# Shaping a minibinder against a BON domain-containing protein

A tryptophan sits on a helix in the middle of this site, offering a broad aromatic face and a ring NH for hydrogen bonding. A second tryptophan, an arginine and a loop with accessible backbone lie nearby. The target is a BON domain-containing protein from Micrococcales, and the binder is a helical protein of 81 residues. All structures are computer models, and every effect on binding is predicted from them rather than measured.

Target sequence: MIDNHISLSDRSSKDDTENRIRDALVRNTQVDADNVKVRVIGTRVTLSGEVHSWSEKQQAGRAAWSSPNVTDVENRLYVESY

Starting binder: SEKALAAFIKSNIRILAEKGDKKLVRKNLRDYLKNGGSKEAAFETIDKLLSEFKKDGSPEAIALVEPALTLMAILEDVANQ

Predicted starting complex, target first:
């Protein structure tokens, strides 16, 4: 059966990339996605905002790297010490 | 050095890609940290390699993306202990 998600080359691809990363944050990390800003410029992703631990910061970075349209991740998440 | 760290990280990515030996990789990362290695430098190196693999785009480079993500997850776990 053909999986048409792989064949996308949409001109709105950075909005799609942003949504995919946000979905991955919700599904696959302990991060509160509402506290994370995802900015996509071309194939570069910048993560900013606040997380509760160093582990959450790395989980968010890994979620961004998992997107097929990403070649660079700048992780500016601030770890809230409390 | 940056060159030595890149070689160390690449070697562990290949262990994961070729053998799937997470136990050995976990040991190697623990030893790296125990010997004063920087977790930040190691993550930065994995980031650089992920960027290189994805920009390369060859089947061989793309095949290293998932092992590199796995290495990143193992390092996160080891460094958080």
């Amino acid at each position: 059966m053909i999986d048409n998600h792989i064949s996308l080359s949409d001109r709105s691809s950075k909005d799609d990339t942003e949504n995919r990363i946000r979905d991955a944050l919700v599904r696959n990390t302990q991060v509160d996605a509402d506290n994370v800003k995802v900015r996509v410029i071309g194939t570069r992703v910048t993560l900013s905002g606040e997380v509760h631990s160093w582990s959450e910061k790395q989980q968010a970075g890994r979620a961004a790297w998992s997107s097929p349209n990403v070649t660079d991740v700048e992780n500016r998440l601030y770890v809230e010490s409390y | 050095s940056e060159k030595a760290l890149a070689a160390f990280i690449k070697s562990n990515i290949r262990i994961l890609a070729e053998k799937g030996d997470k136990k050995l990789v976990r040991k190697n990362l623990r030893d790296y940290l125990k010997n004063g290695g920087s977790k930040e430098a190691a993550f930065e190196t994995i980031d650089k390699l992920l960027s290189e693999f994805k920009k390369d785009g060859s089947p061989e480079a793309i095949a290293l993306v998932e092992p590199a993500l796995t290495l990143m997850a193992i390092l996160e776990d080891v460094a958080n202990q």

The binder meets the target with helices 3 and 4. Each mutant is built from and compared with the parent sequence, the best design up to that point. Substitutions always belong to the binder.

## K39→F, K54→G, N80→D

In helix 3, K39 lies against target W54, while K54 hydrogen-bonds to the target backbone at W65, S67 and V70. N80 in helix 4 grazes target S55. The mutant ranks far lower, and the model cannot place it reliably. Glycine has no side chain to reach that backbone, a likely cost, though the other substitutions may contribute.

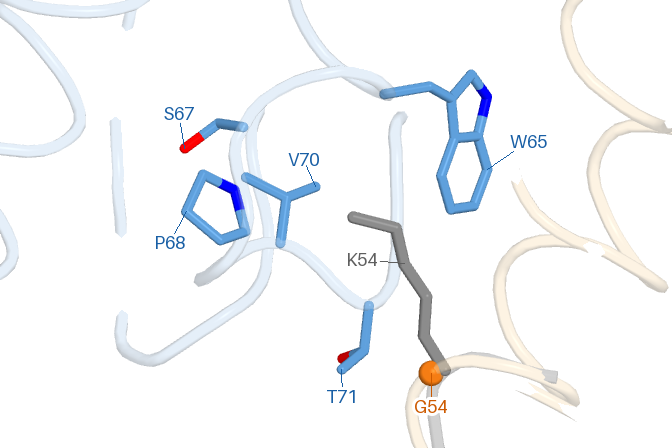
K54→G overlaid on the parent pose near target W65, S67 and V70, with the old side chain gray, the new orange and target residues blue. The close-ups each come from a single predicted structure, whose polar contacts are dashed; only those that persist from model to model count as bonds in the text.

## K39→Y, K55→I, L69→Q

K39 rests on target W54, and K55 forms a salt bridge with target D72. L69 in helix 4 packs against target W65 and S66. A large predicted loss follows, with no dependable binding mode. Isoleucine cannot pair with aspartate, and glutamine probably makes a poorer cover for the tryptophan.

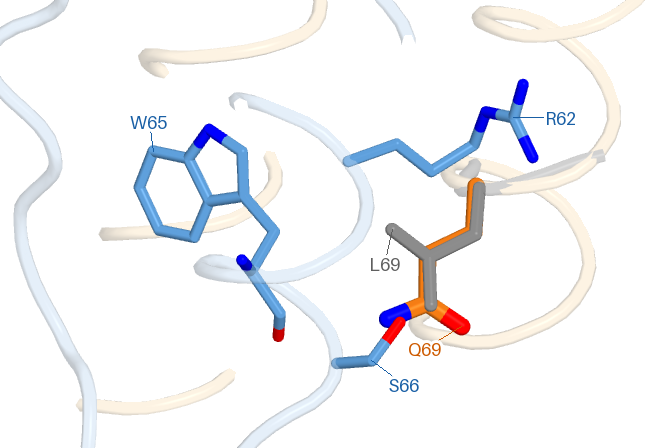
L69→Q overlaid on the parent pose near target R62, W65 and S66.

## F43→Q, K55→S, E76→H

F43 in helix 3 covers target W54 and Q58, and K55 pairs with target D72. E76 in helix 4 bridges to target R62 and hydrogen-bonds to target S55 and Q59. The substitutions are predicted to destabilize the complex severely, leaving its geometry uncertain. Both salt bridges and an aromatic contact are presumably sacrificed.

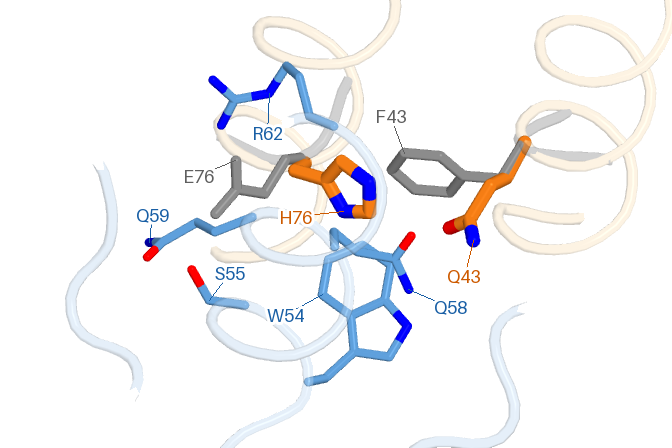
E76→H and F43→Q overlaid on the parent pose near target W54, Q58 and R62.

## L50→F, K55→R, N80→A

L50 in helix 3 packs on target W65, K55 touches target T71 and D72, and N80 skims target S55. The modelled interface deteriorates sharply, and no clear pose emerges. Arginine keeps the charge and phenylalanine stays hydrophobic, so their extra bulk may be the difficulty.

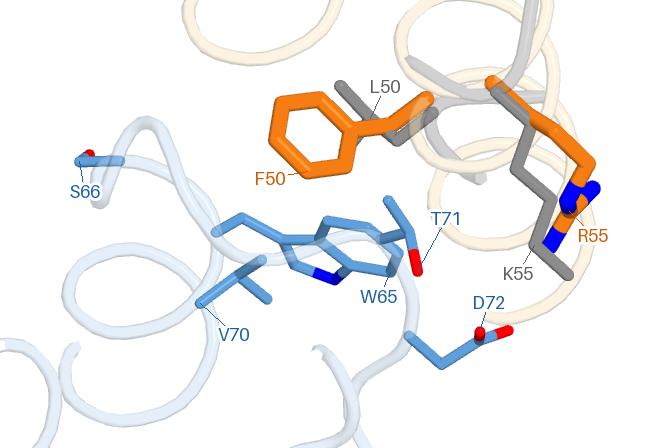
K55→R and L50→F overlaid on the parent pose near target W65, T71 and D72.

## L50→D, S51→H, A73→K

L50 contacts target W65, and its neighbor S51 hydrogen-bonds to target D72 and the T71 backbone. A73 in helix 4 sits against target R62. This mutant ranks much lower and has no settled placement. Plausibly, aspartate is costly to bury, histidine crowds the serine's space, and lysine repels the arginine.

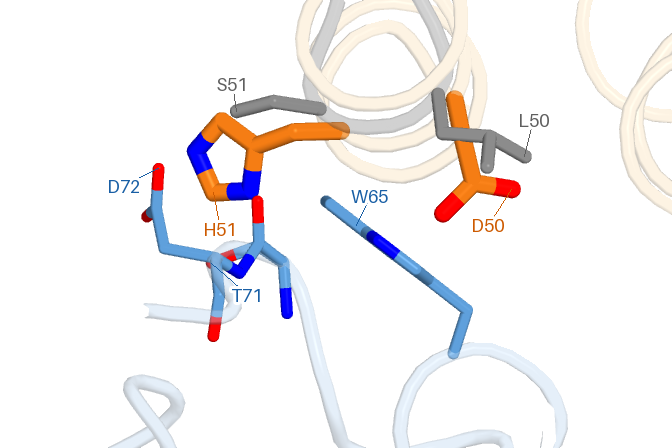
S51→H and L50→D overlaid on the parent pose near target W65, T71 and D72.

## K39→L, L50→P, K55→N

The original side chains meet target W54, W65 and D72, respectively. The combination is predicted to impair binding greatly, and the docking becomes unreliable. Proline lacks the backbone NH that a helix needs and may distort helix 3, while asparagine gives up the salt bridge.

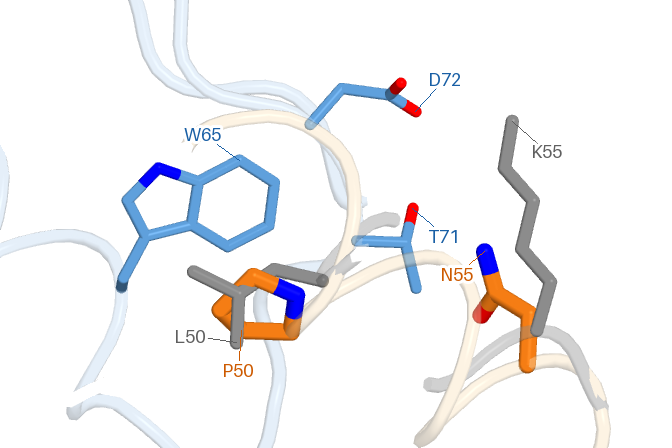
K55→N and L50→P overlaid on the parent pose near target W65, T71 and D72.

## E40→D, T45→S, E60→K

E40 and T45 in helix 3 and E60 in helix 4 make no lasting contact with the target. The result is a predicted gain, and this mutant becomes the parent sequence. D40 now hydrogen-bonds to target W54, while S45 and K60 remain out of contact. The shorter acid may suit the ring NH better, although its contribution is not isolated.

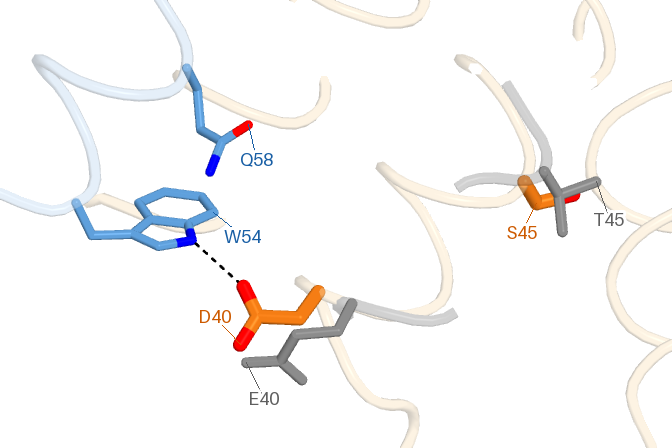
E40→D and T45→S with target W54 and Q58.

## D47→L, L69→F, A79→L

D47 in helix 3 hydrogen-bonds to and packs against target W65, which L69 also touches. A79 in helix 4 meets target W54. The mutant ranks far below its parent, without a trustworthy pose. Every replacement is larger, suggesting that the space around the tryptophans is overfilled.

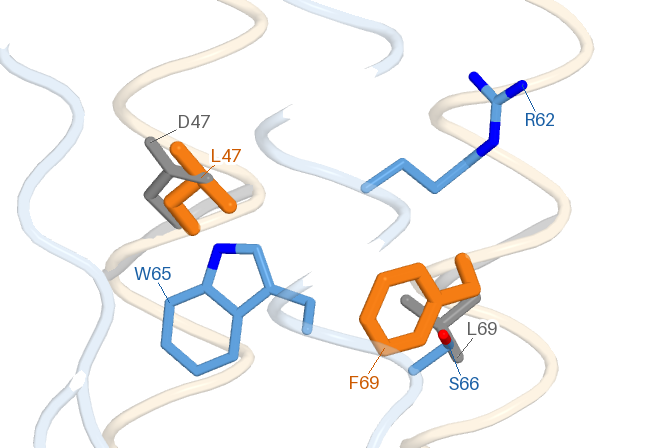
L69→F and D47→L overlaid on the parent pose near target R62, W65 and S66.

## D31→N, I62→M

Neither D31 in helix 2 nor I62 in helix 4 steadily touches the target. The pair is predicted to impair binding substantially. The new residues also stay clear of the target, but binder E76 loses its hydrogen bond to target Q59. An indirect shift is possible, though the contacts hardly explain so large an effect.

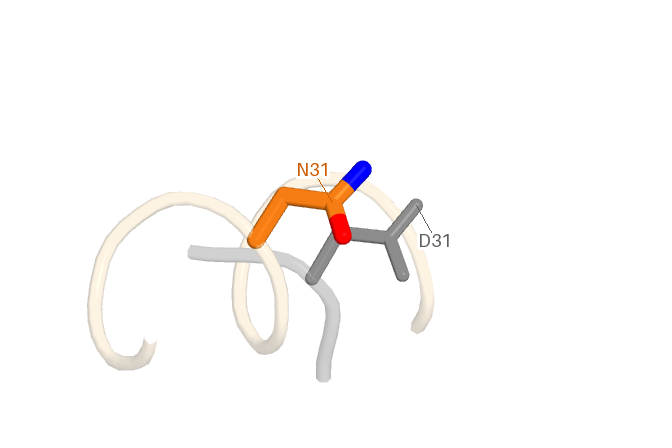
D31→N, with no target residue close enough to draw.

## D47→G, I62→M

D47 holds a hydrogen bond and a packing contact with target W65, while I62 lies off the interface. The modelled interface improves, and both substitutions enter the parent sequence. G47 only brushes the tryptophan, but binder S51 now packs against it, and binder E76 gains packing on target Q59.

Removing the aspartate may let the helices settle closer, outweighing the lost hydrogen bond. I62→M has appeared in both a loss and a gain, so its own effect is unresolved.

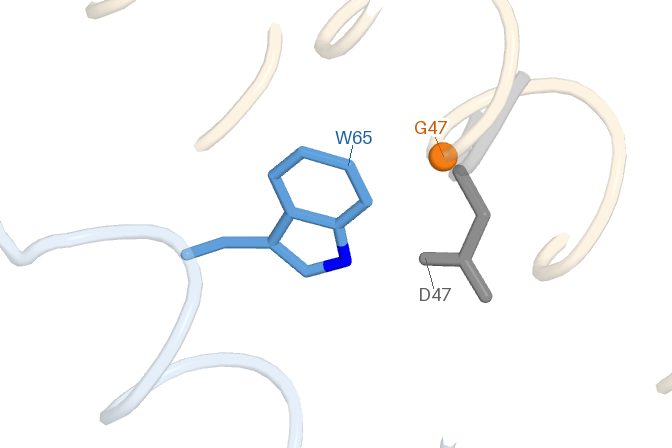
D47→G beside target W65.

## K39→L, L69→N, E76→A

K39 leans on target W54, L69 on target W65 and S66, and E76 engages target S55, Q59 and R62. The predicted loss is large, with no well-defined complex. Alanine cannot reproduce the glutamate's polar bonds, and asparagine likely weakens the nonpolar packing.

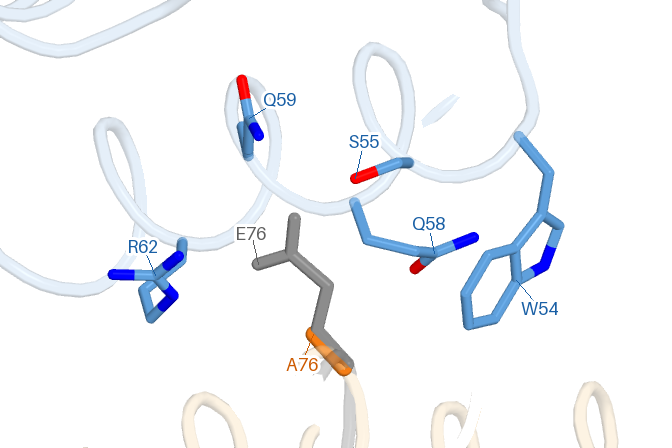
E76→A overlaid on the parent pose near target S55, Q59 and R62.

## K54→E, E76→D

K54 donates hydrogen bonds to the target backbone at W65, S67 and V70, and E76 pairs with target R62. The mutant ranks far lower, and its orientation is unresolved. Glutamate cannot donate to backbone carbonyls, while the shorter aspartate may fall short of its partners.

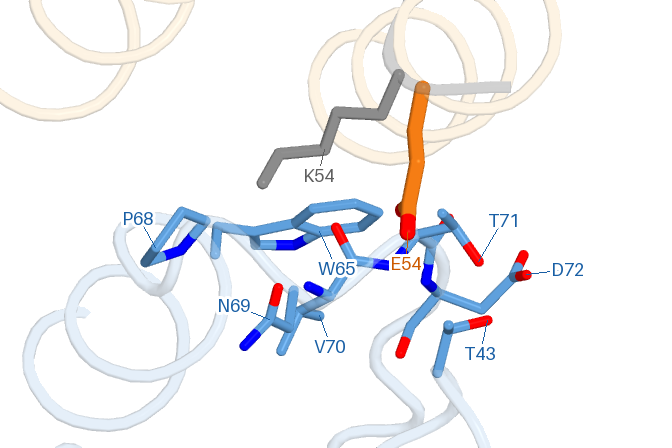
K54→E overlaid on the parent pose near target W65, V70 and T71.

## K3→P, A61→S

K3 in helix 1 and A61 in helix 4 have no persistent target contacts. Predicted binding is essentially unchanged, and the parent sequence stays. Neither replacement engages the target. Proline is probably tolerated because the first turn of a helix needs no backbone NH donors.

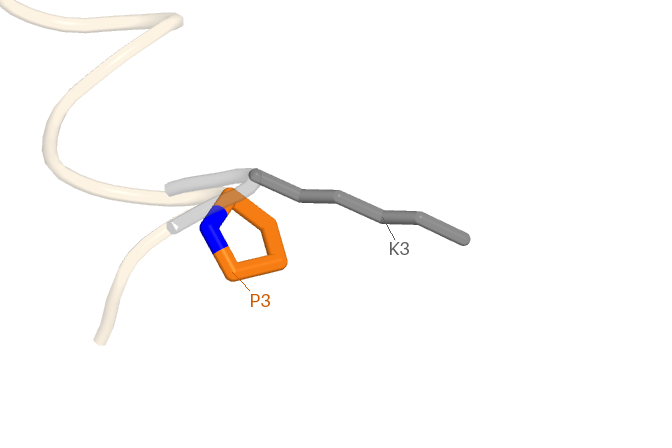
K3→P, with no target residue near enough to show.

## K55→V, A73→V, E76→A

K55 pairs with target D72, while A73 and E76 both meet target R62. These changes are predicted to destabilize the complex strongly, and no credible pose remains. Both salt bridges become impossible, and branched valines may also fit the helices poorly.

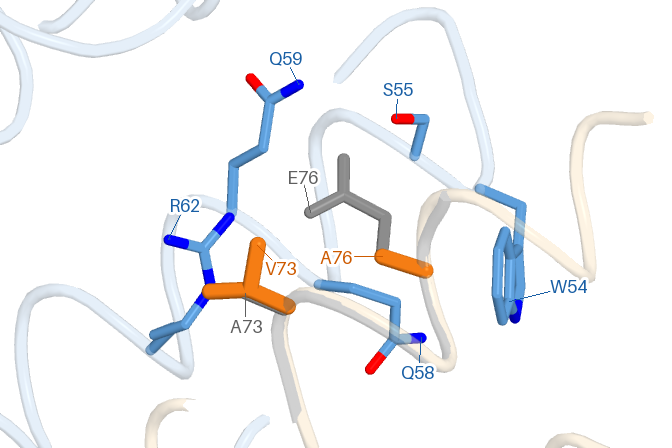
E76→A and A73→V overlaid on the parent pose near target Q59 and R62.

## L50→A, L69→F, E76→D

Both leucines pack on target W65, and E76 reaches target S55, Q59 and R62. The modelled interface deteriorates badly, with the binder's position in doubt. Shrinking one leucine and enlarging the other probably spoils the fit, and the shortened acid may add to the cost.

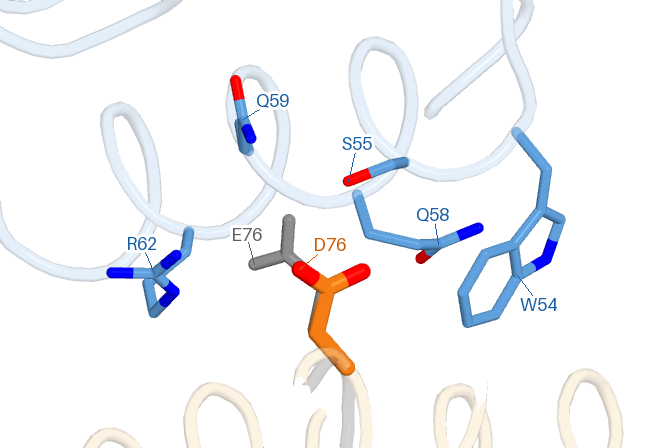
E76→D overlaid on the parent pose near target S55, Q59 and R62.

## K39→Q, L69→A, M72→I

K39 touches target W54, L69 covers target W65 and S66, and M72 in helix 4 packs on target R62 and W65. A steep predicted loss results, without a convincing arrangement. Alanine may leave a gap, and isoleucine lacks methionine's flexible reach.

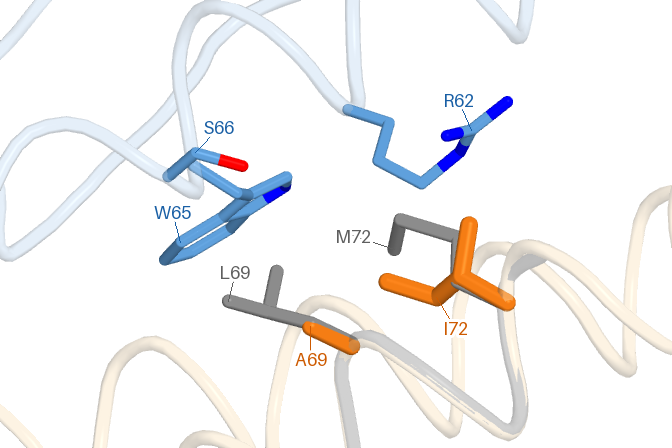
M72→I and L69→A overlaid on the parent pose near target R62, W65 and S66.

## K39→A, G47→Q, E76→K

K39 packs on target W54, G47 grazes target W65, and E76 bridges to target R62. The mutant ranks much lower and cannot be docked with confidence. Charge reversal beside the arginine is a likely cause, though lost packing at 39 and added bulk at 47 could also matter.

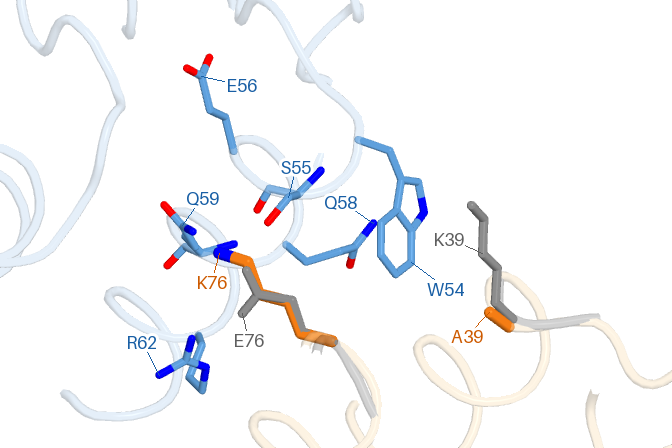
E76→K and K39→A overlaid on the parent pose near target W54, Q59 and R62.

## D40→E, L50→F

D40 hydrogen-bonds to target W54, and L50 lies against target W65. The pair is predicted to impair binding severely, leaving no reliable pose. Earlier parents dock with E40, whereas both mutants carrying F50 fare poorly. This points toward crowding by phenylalanine without proving it.

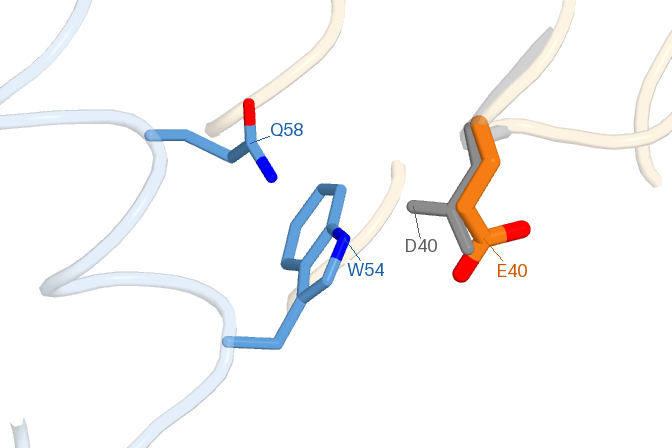
D40→E overlaid on the parent pose near target W54 and Q58.

## K39→L, K54→R, A73→G

K39 contacts target W54, and A73 contacts target R62. K54 bonds to the target backbone and packs along W65, V70 and T71. The mutant ranks lower, so the parent sequence stays.

L39 preserves its packing, while G73 nearly loses touch with the arginine. R54 keeps the backbone bonds but packs on target P68 instead. Binder E76 gains packing on target R62 but loses its hydrogen bonds to target S55 and Q59. Binder N80 picks up a bond to target S55, and binder S51 stops packing on target W65. Together, these changes suggest that the binder shifts into a less favorable position.

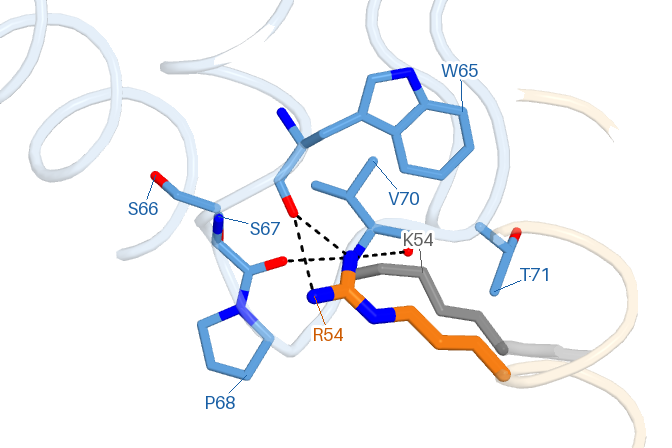
K54→R with target W65, S67, P68 and V70.

## The resulting design

The best design carries E40→D, T45→S, D47→G, E60→K and I62→M. It ranks far higher than the starting binder, and its interface is predicted with confidence.

Final binder: SEKALAAFIKSNIRILAEKGDKKLVRKNLRDYLKNGGSKDAAFESIGKLLSEFKKDGSPKAMALVEPALTLMAILEDVANQ

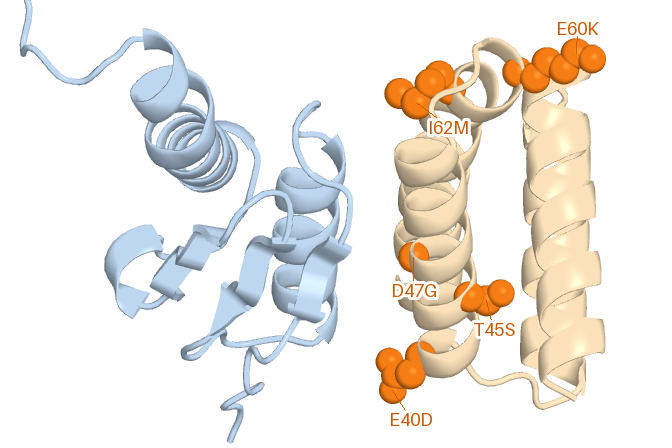
The final complex, with the target pale blue, the binder pale orange and side chains that differ from the start as orange spheres.

## What this target wants

The predictions favor a close-fitting nonpolar surface around target W65, supplied by binder L50, L69 and M72, with small residues at 47 and 51. At target W54, they favor packing from binder K39, F43 and A79, plus a short hydrogen-bond acceptor at 40.

Polar contacts flank this surface. Binder K54 supplies a long donor to the target backbone at W65, S67 and V70, while binder S51 and K55 engage target T71 and D72. Binder E76 offers a long acid to target S55, Q59 and R62, with a compact A73 alongside.

The models disfavor added bulk or shortened leucines around target W65, proline within helix 3, positive charge facing target R62, and loss of the salt bridges. Because every mutant combines substitutions, these preferences are best supported as a set and remain tentative at any single position.